# Nanobody design against nicotinamide riboside kinase

The target was nicotinamide riboside kinase from Burkholderiales.

Target sequence: MTPSLPAGCVIALVGAESTGKTELARAIAQRLQDRGTPTTLVSEYLREWCEREGRTPRPDEQQAIADEQTRRIAAAAASGVVVADTTALMTAVYSEQLFADTSLHEAALAAQRRYAITLLTALDLPWVADDMRDGPHARQPTDTLVRAALTGARLSYAVVHGSGGERLANAWNAINSIAGNEGRARASGSRSGSESKPVSWSWPCEKCSDPECEHKLFSDLIARRD

Starting nanobody (VHH): EVQLAESGGGLVEPGGSLRLSCAASGRPFSSYDLGWGRQAPGKQRELVATIFFFGSTKYVDSVKGRFTISRDNAKNTVYLQMNSLKPEDTAVYYCNADLPLGRGPEYESWGQGTQVTVSS

Modelled complex:
């Protein structure tokens, strides 16, 4: 099933380093293209910046990097659907983690709120000591801060679990579920006044991005004989 | 200031492996970019591997696919796994820590070095 995504729709991936975010972003963008949806993948500017400069940005350089990420996403959205291999929110999270500086959050969350779909890559990919990754504690603080920022701003997101093809299938199912809920909310007619809260989508299970996860868990419990 | 102490150097045959460790003291280095540089006789020191605060890495082309940098912030330790070693990898290897808050020597530290020799 190919999701119905309006022109200019942004699918934003956020998550800690080494959670497979870039590979998943590429796979989603490729599948959308293969299914005839004009799609642009926007890469992480912070990574480009660090590779060019050979260092982590100083506190006074963080805002410009966040702004450039947001500008690149907006420019690409003019041409169709965007898959963003992260957003300014991750720059804000890293600045908070590294410098205890939350000054980037307001603008980053305002931009994030405009994106139709936010996917958070889970921590379920194994940490491997001979990998280029940090030790076993490196991903948890970042993940905690991302979740806190999204939840505190009441922004909906889906957690994407699994590896390889399973992860792409879970992300694809989450995208279809969210696009379907948005379509149903529109079809239900006019909003009831200015005080209405934004429509919240249902949260998939944190262990998988399958919108039928409660049913799968229940089925698994029933299947246990003992 | 952060102080850095390297270990794990030695003599190894071509094609062999070594794992360098660098222990930090004085400050927790979870906020630092960490790296490994090397200096062969008669050459300038070159930074060959970097792991940024957020976990992304950068390598010079001559070591890509053979060397892996990693960090363990709880142990204040950075590692360099060196596989498929070649004679041209022979050098003194130095641990590097760079604090992103500012510029200048007070924000960058280098260790004393550990010798790696690759020869038959």
């Amino acid at each position: 099933m190919t999701p119905s995504l309006p022109a200019g729709c942004v699918i934003a991936l956020v998550g800690a380093e080494s959670t497979g975010k870039t590979e998943l972003a590429r796979a989603i963008a490729q599948r959308l293209q293969d299914r005839g949806t004009p799609t642009t993948l926007v890469s992480e500017y912070l990574r480009e910046w660090c590779e060019r400069e050979g260092r982590t940005p100083r506190p006074d350089e963080q805002q410009a990097i966040a702004d450039e990420q947001t500008r690149r996403i907006a420019a690409a959205a003019a041409s169709g659907v965007v898959v963003a291999d992260t957003t300014a929110l991750m720059t804000a999270v890293y600045s908070e983690q590294l410098f205890a500086d939350t000054s980037l959050h307001e603008a980053a969350l305002a931009a994030q709120r405009r994106y139709a779909i936010t996917l958070l890559t889970a921590l379920d990919l194994p940490w491997v000591a001979d990998d280029m990754r940090d030790g076993p504690h490196a991903r948890q603080p970042t993940d905690t801060l991302v979740r806190a920022a999204l939840t505190g701003a009441r922004l909906s997101y889906a957690v994407v679990h699994g590896s390889g093809g399973e992860r792409l299938a879970n992300a694809w199912n989450a995208i279809n579920s969210i696009a379907g809920n948005e379509g149903r909310a529109r079809a239900s007619g006019s909003r009831s006044g200015s005080e209405s809260k934004p429509v919240s989508w249902s949260w998939p299970c944190e262990k998988c991005s399958d919108p039928e996860c409660e049913h799968k868990l229940f089925s698994d419990l029933i299947a246990r004989r003992d | 200031e952060v102080q850095l102490a390297e270990s794990g150097g030695g003599l190894v045959e071509p094609g062999g492996s070594l794992r360098l460790s660098c222990a930090a003291s004085g400050r927790p280095f979870s906020s630092y970019d960490l790296g490994w540089g090397r200096q062969a006789p008669g050459k300038q020191r070159e930074l060959v591997a970097t792991i940024f605060f957020f976990g992304s890495t950068k390598y010079v082309d001559s070591v890509k696919g053979r060397f892996t940098i990693s960090r363990d912030n709880a142990k204040n330790t950075v590692y360099l796994q060196m596989n498929s070693l070649k004679p041209e990898d022979t050098a003194v290897y130095y641990c590097n820590a760079d604090l992103p808050l500012g510029r200048g020597p007070e924000y960058e530290s280098w260790g004393q070095g550990t010798q790696v020799t690759v020869s038959s």

The site combined two helical patches, one around L46, R47, C50 and E51 and the other around Y94, L98 and F99, with loops including the stretch from G54 to R58. Both chains are numbered sequentially, without an antibody numbering scheme. All structures and binding effects here were computed, not measured.

Each variant was made by swapping nanobody residues in the incumbent, the best design up to that point.

## 1. S31T, D33S, Y59I

With S31T, D33S and Y59I, the nanobody was predicted to bind far worse than the starting design. In CDR1, D33 had hydrogen-bonded to target T56, including its backbone, and S31 had grazed target L98. Y59 had no consistent partner. The variant could not be placed reliably, plausibly because serine lacked aspartate's reach, though the swaps were not separated.

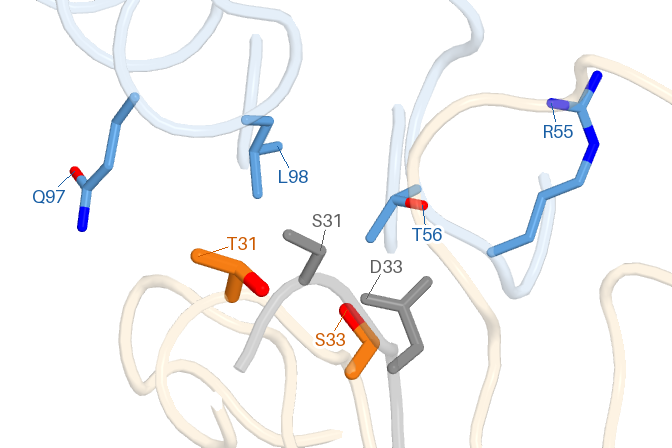
D33S and S31T near target T56 and L98, with old side chains gray, new ones orange and target residues blue. Each close-up shows one of several predicted models, with close polar atoms joined by dashes; a bond that most other predictions lack is treated as absent in the text.

## 2. D33Y, F54W, Y59H

Combining D33Y, F54W and Y59H made predicted affinity much lower. D33 had bonded to target T56, while F54 in CDR2 had rested against target L46, C50 and Y94. Larger rings may have crowded both spots, but no dependable binding geometry emerged to confirm this.

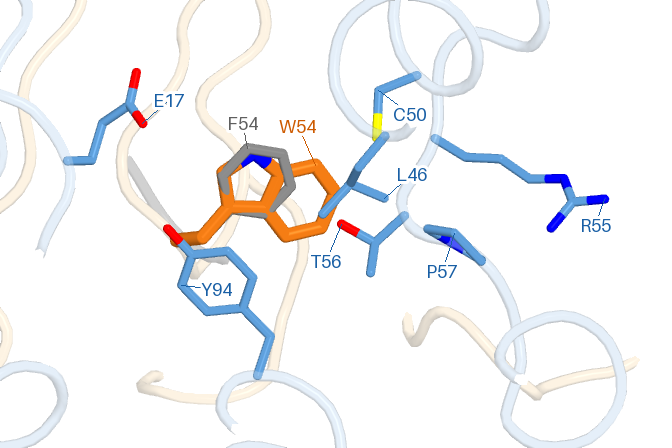
F54W overlaid on the incumbent's pose, near target L46, C50 and Y94.

## 3. S31V, F53Y, P100A

The swaps S31V, F53Y and P100A were predicted to destabilize the complex severely. F53 in CDR2 had lain against target Y94, Q97 and L98, and P100 in CDR3 against target T56, L98 and F99, while S31 was peripheral. The variant's placement was uncertain. Burying a hydroxyl or losing proline's rigidity could have disturbed this largely nonpolar patch.

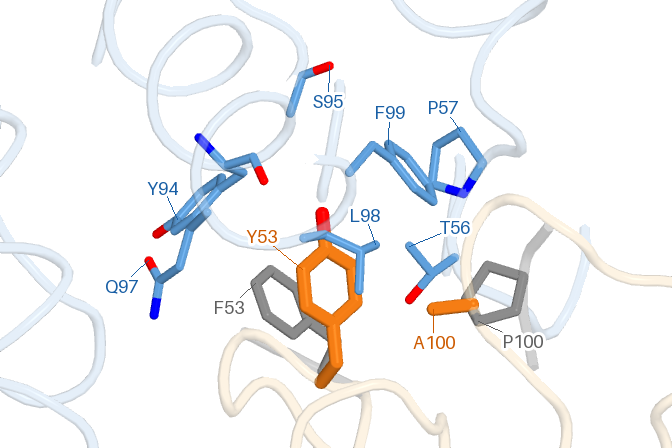
P100A and F53Y overlaid on the incumbent's pose, near target T56, Y94, L98 and F99.

## 4. L99P

On its own, L99P was predicted to bind far worse. This CDR3 leucine had made no lasting target contact, so lost contacts did not explain why the model could no longer settle on a pose. Proline restricts the backbone and may have distorted the loop just before the nanobody's P100.

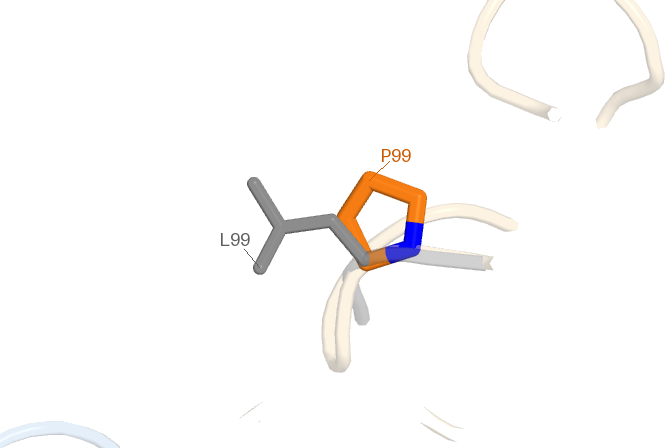
L99P overlaid on the incumbent's pose, with no target residue close enough to draw.

## 5. L101G

Predicted affinity was essentially unchanged by L101G, and the swap was not kept. The CDR3 leucine had leaned on target F99, whereas glycine only brushed P59 and F99. The nanobody's D33 also stopped packing against target T56. The leucine's contact appeared dispensable.

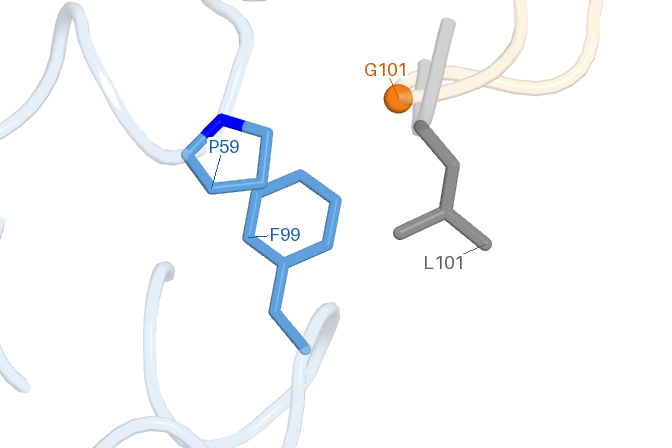
L101G beside target P59 and F99.

## 6. S31N, F54K, K58G

The modelled interface deteriorated sharply with S31N, F54K and K58G, leaving no trustworthy pose. S31 had made little contact, but glycine removed the CDR2 lysine that had bonded to the backbone of target E51. F54K put a charge where a ring had met target L46, C50 and Y94. Either change could have been costly.

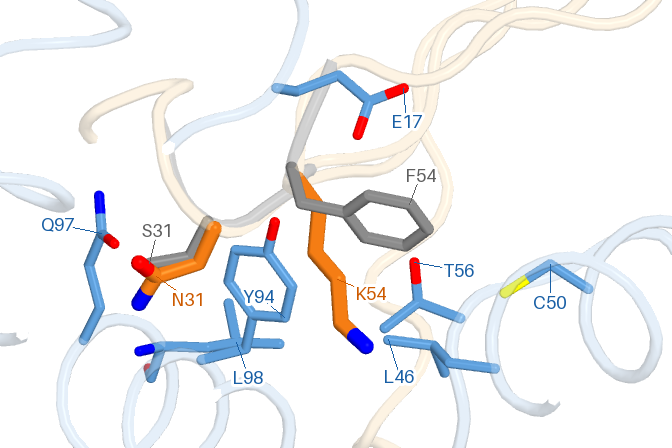
F54K and S31N overlaid on the incumbent's pose, near target L46, C50, Y94 and L98.

## 7. F54M

The F54M variant was predicted to bind about as well as the starting design, which remained the incumbent. Methionine kept phenylalanine's contacts with target L46, C50 and Y94, suggesting that a flexible nonpolar chain could stand in for the ring. Nearby, the nanobody's S56 traded its hydrogen bond to target R47 for packing.

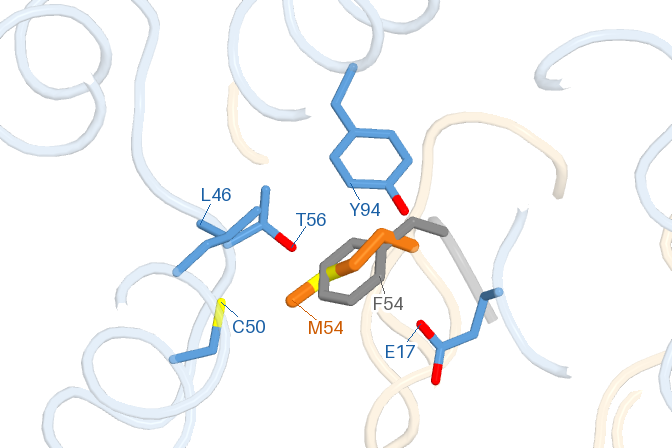
F54M against target L46, C50 and Y94.

## 8. F29I, F54M, L101G

Together, F29I, F54M and L101G gave higher predicted affinity, and this variant became the incumbent. The nanobody shifted: M54 met target L46, R47 and Y94, G101 skimmed target P59 and F99, and framework R71 gained a salt bridge to target E17. As with the single swaps, D33 lost its packing and S56 exchanged its hydrogen bond for packing.

Position 29 in CDR1 had no regular target contact before or after. Since the other swaps had each been neutral, the gain could have come from F29I or from the combination, perhaps through the new salt bridge.

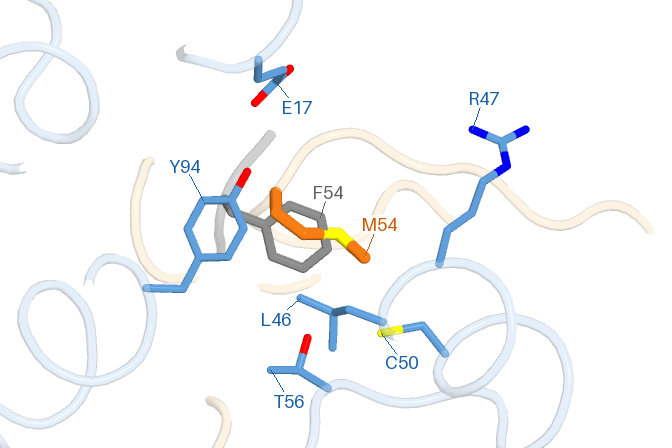
F54M among target L46, R47 and Y94.

## 9. D33S

Applied to the new incumbent, D33S was predicted to destabilize the complex greatly. Serine still hydrogen-bonded to target T56 but lost aspartate's bond to that residue's backbone. The pose moved, and the nanobody's P100 came away from target T56 and L98. Aspartate's longer, branched side chain therefore seemed to help position CDR3 as well as grip the target loop.

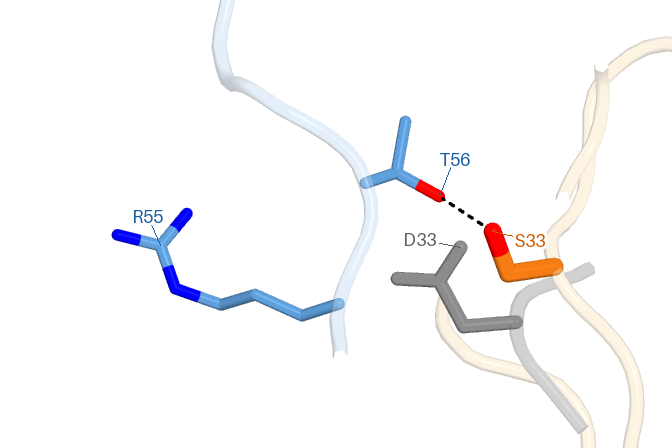
D33S beside target R55 and T56.

## 10. F53Y, G55R, P100N

Predicted affinity was far lower after F53Y, G55R and P100N. F53 and P100 had together covered target T56, Y94, L98 and F99, and G55 in CDR2 had just reached target E17. No reliable arrangement was found. Added polarity on the hydrophobic patch, or arginine's bulk in place of glycine, may have been responsible.

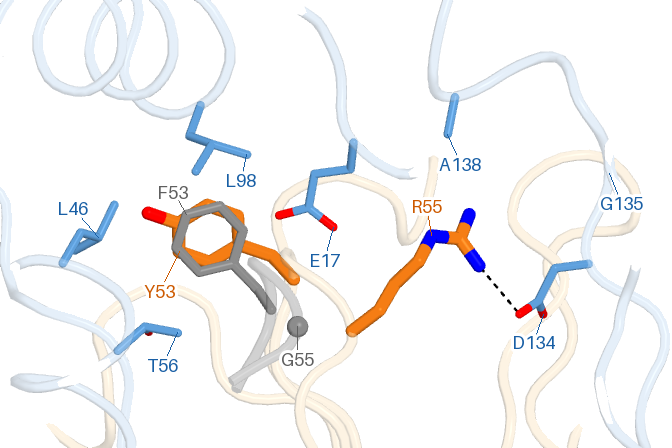
F53Y and G55R with target E17, L46, T56 and L98.

## 11. L34V

L34V left the modelled interface about as good as before and was not carried forward. Neither leucine nor valine at this CDR1 position engaged the target consistently, which fitted the neutral result.

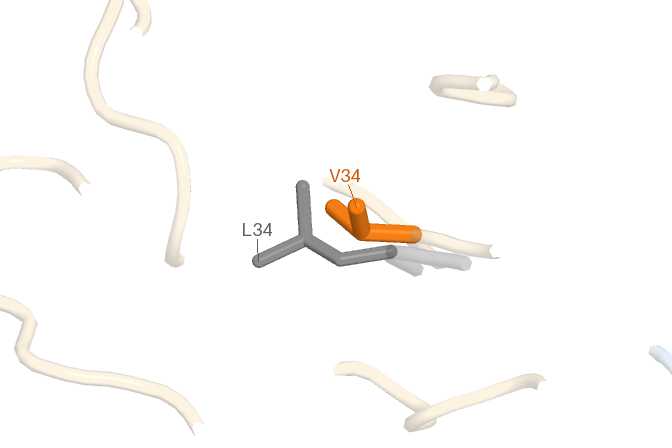
L34V, with no target residue near enough to show.

## 12. S56Q

The single swap S56Q was predicted to bind much worse. The small CDR2 serine had sat against target R47, and with glutamine the nanobody had no well-defined position. The longer side chain probably did not fit beside the target helix.

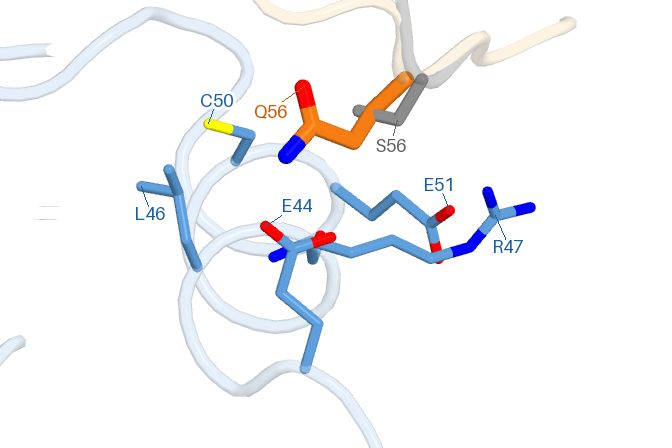
S56Q overlaid on the incumbent's pose, near target R47, C50 and E51.

## 13. M54D, P100G, G102A

With M54D, P100G and G102A, the modelled interface deteriorated greatly, and the binding mode became unclear. Aspartate brought a charge to where methionine had touched target L46, R47 and Y94. Glycine removed the proline ring from target T56, L98 and F99, while G102 had lacked a stable contact. Lost nonpolar packing was a likely cause.

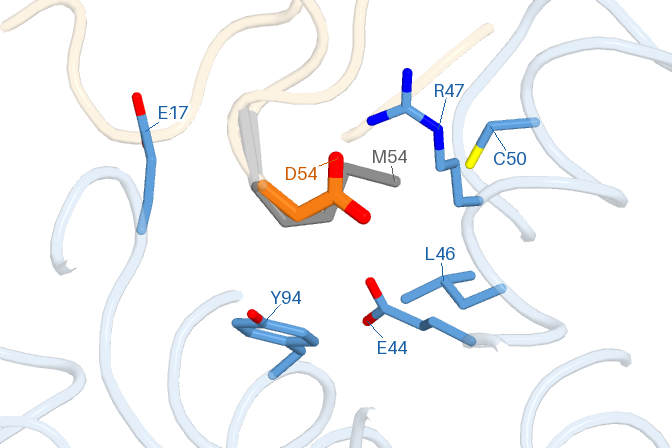
M54D overlaid on the incumbent's pose, near target L46, R47 and Y94.

## 14. G102S

G102S was predicted to stabilize the complex and joined the incumbent. Where glycine had had no steady partner, this CDR3 serine hydrogen-bonded to the backbone of target T56. The nanobody's D33 and F52 gained packing on T56, the M54 backbone bonded to target R47, and R103 no longer sat near the like-charged target R58.

These gains apparently outweighed the loss of D33's bond to the T56 backbone and of K58's packing on target E51. Serine may have taken over part of the job of holding the loop.

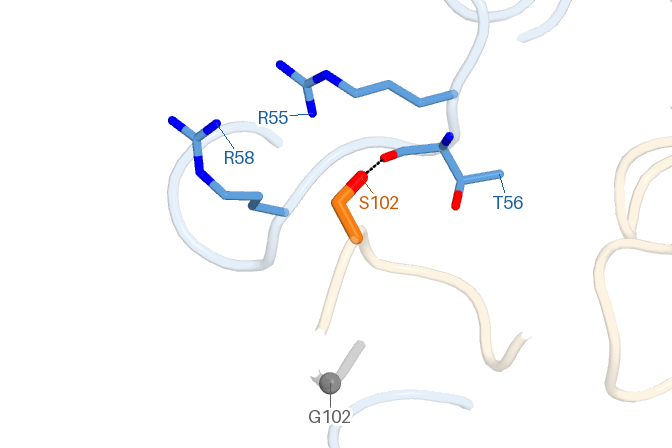
G102S near target R55, T56 and R58, with the previous nanobody overlaid on the new pose.

## 15. S56N, K58S, G101Y

The variant carrying S56N, K58S and G101Y was predicted to bind far worse than the incumbent. Locally, contacts grew: N56 added a bond to the backbone of target R47, S58 kept the bond to target E51, and Y101 retained glycine's backbone bond to target T56 while spreading over T56, P57, L98 and F99.

However, the pose shifted, the nanobody's F53 lost target Y94 and L98, and D33 lost its packing on T56. The new contacts seemed to displace more valuable ones, though no single swap could be blamed.

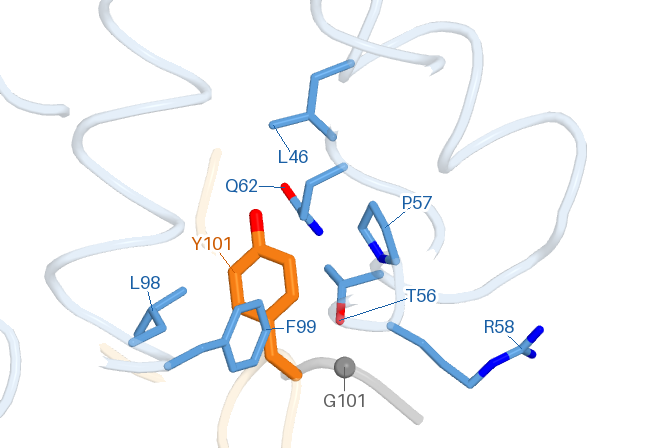
G101Y against target T56, P57, L98 and F99.

## The best design and what the target wants

Variant 14 was best overall. It carried F29I, F54M, L101G and G102S and was predicted to bind far better than the start.

Final sequence: EVQLAESGGGLVEPGGSLRLSCAASGRPISSYDLGWGRQAPGKQRELVATIFFMGSTKYVDSVKGRFTISRDNAKNTVYLQMNSLKPEDTAVYYCNADLPGSRGPEYESWGQGTQVTVSS

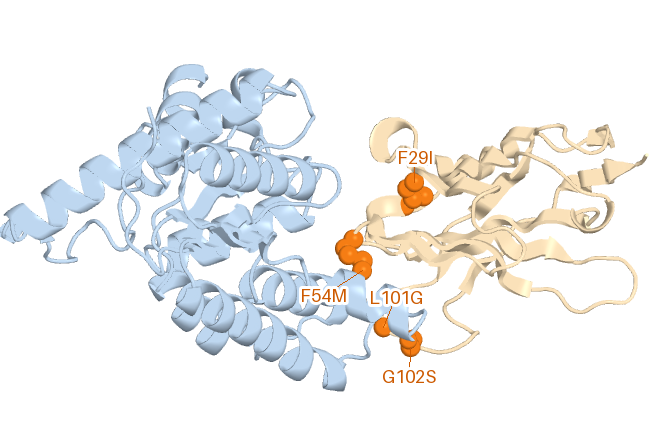
The final complex, with the target pale blue, the nanobody pale orange and side chains changed from the start as orange spheres.

The predictions favored a binder that surrounded target T56 with hydrogen bonds, here from D33, the G101 backbone and S102. Around that polar centre they favored nonpolar packing: F52 along target C50 and the loop, F53 on target Y94 and L98, P100 on target T56 and L98, and methionine or phenylalanine at position 54 against target L46, C50 and Y94. At the edges, a small S56 fitted against target R47 and E51, K58 and R103 bonded to the backbones of target E51 and L98, and R71 paired with target E17.

The clearest swaps to avoid were serine at binder position 33, glutamine at 56 and proline at 99. Charge or extra bulk at 54, tyrosine at 53 and replacements of P100 were also disfavored, though only tested alongside other swaps. Added contacts did not raise predicted affinity when F53 lost its hydrophobic patch in exchange.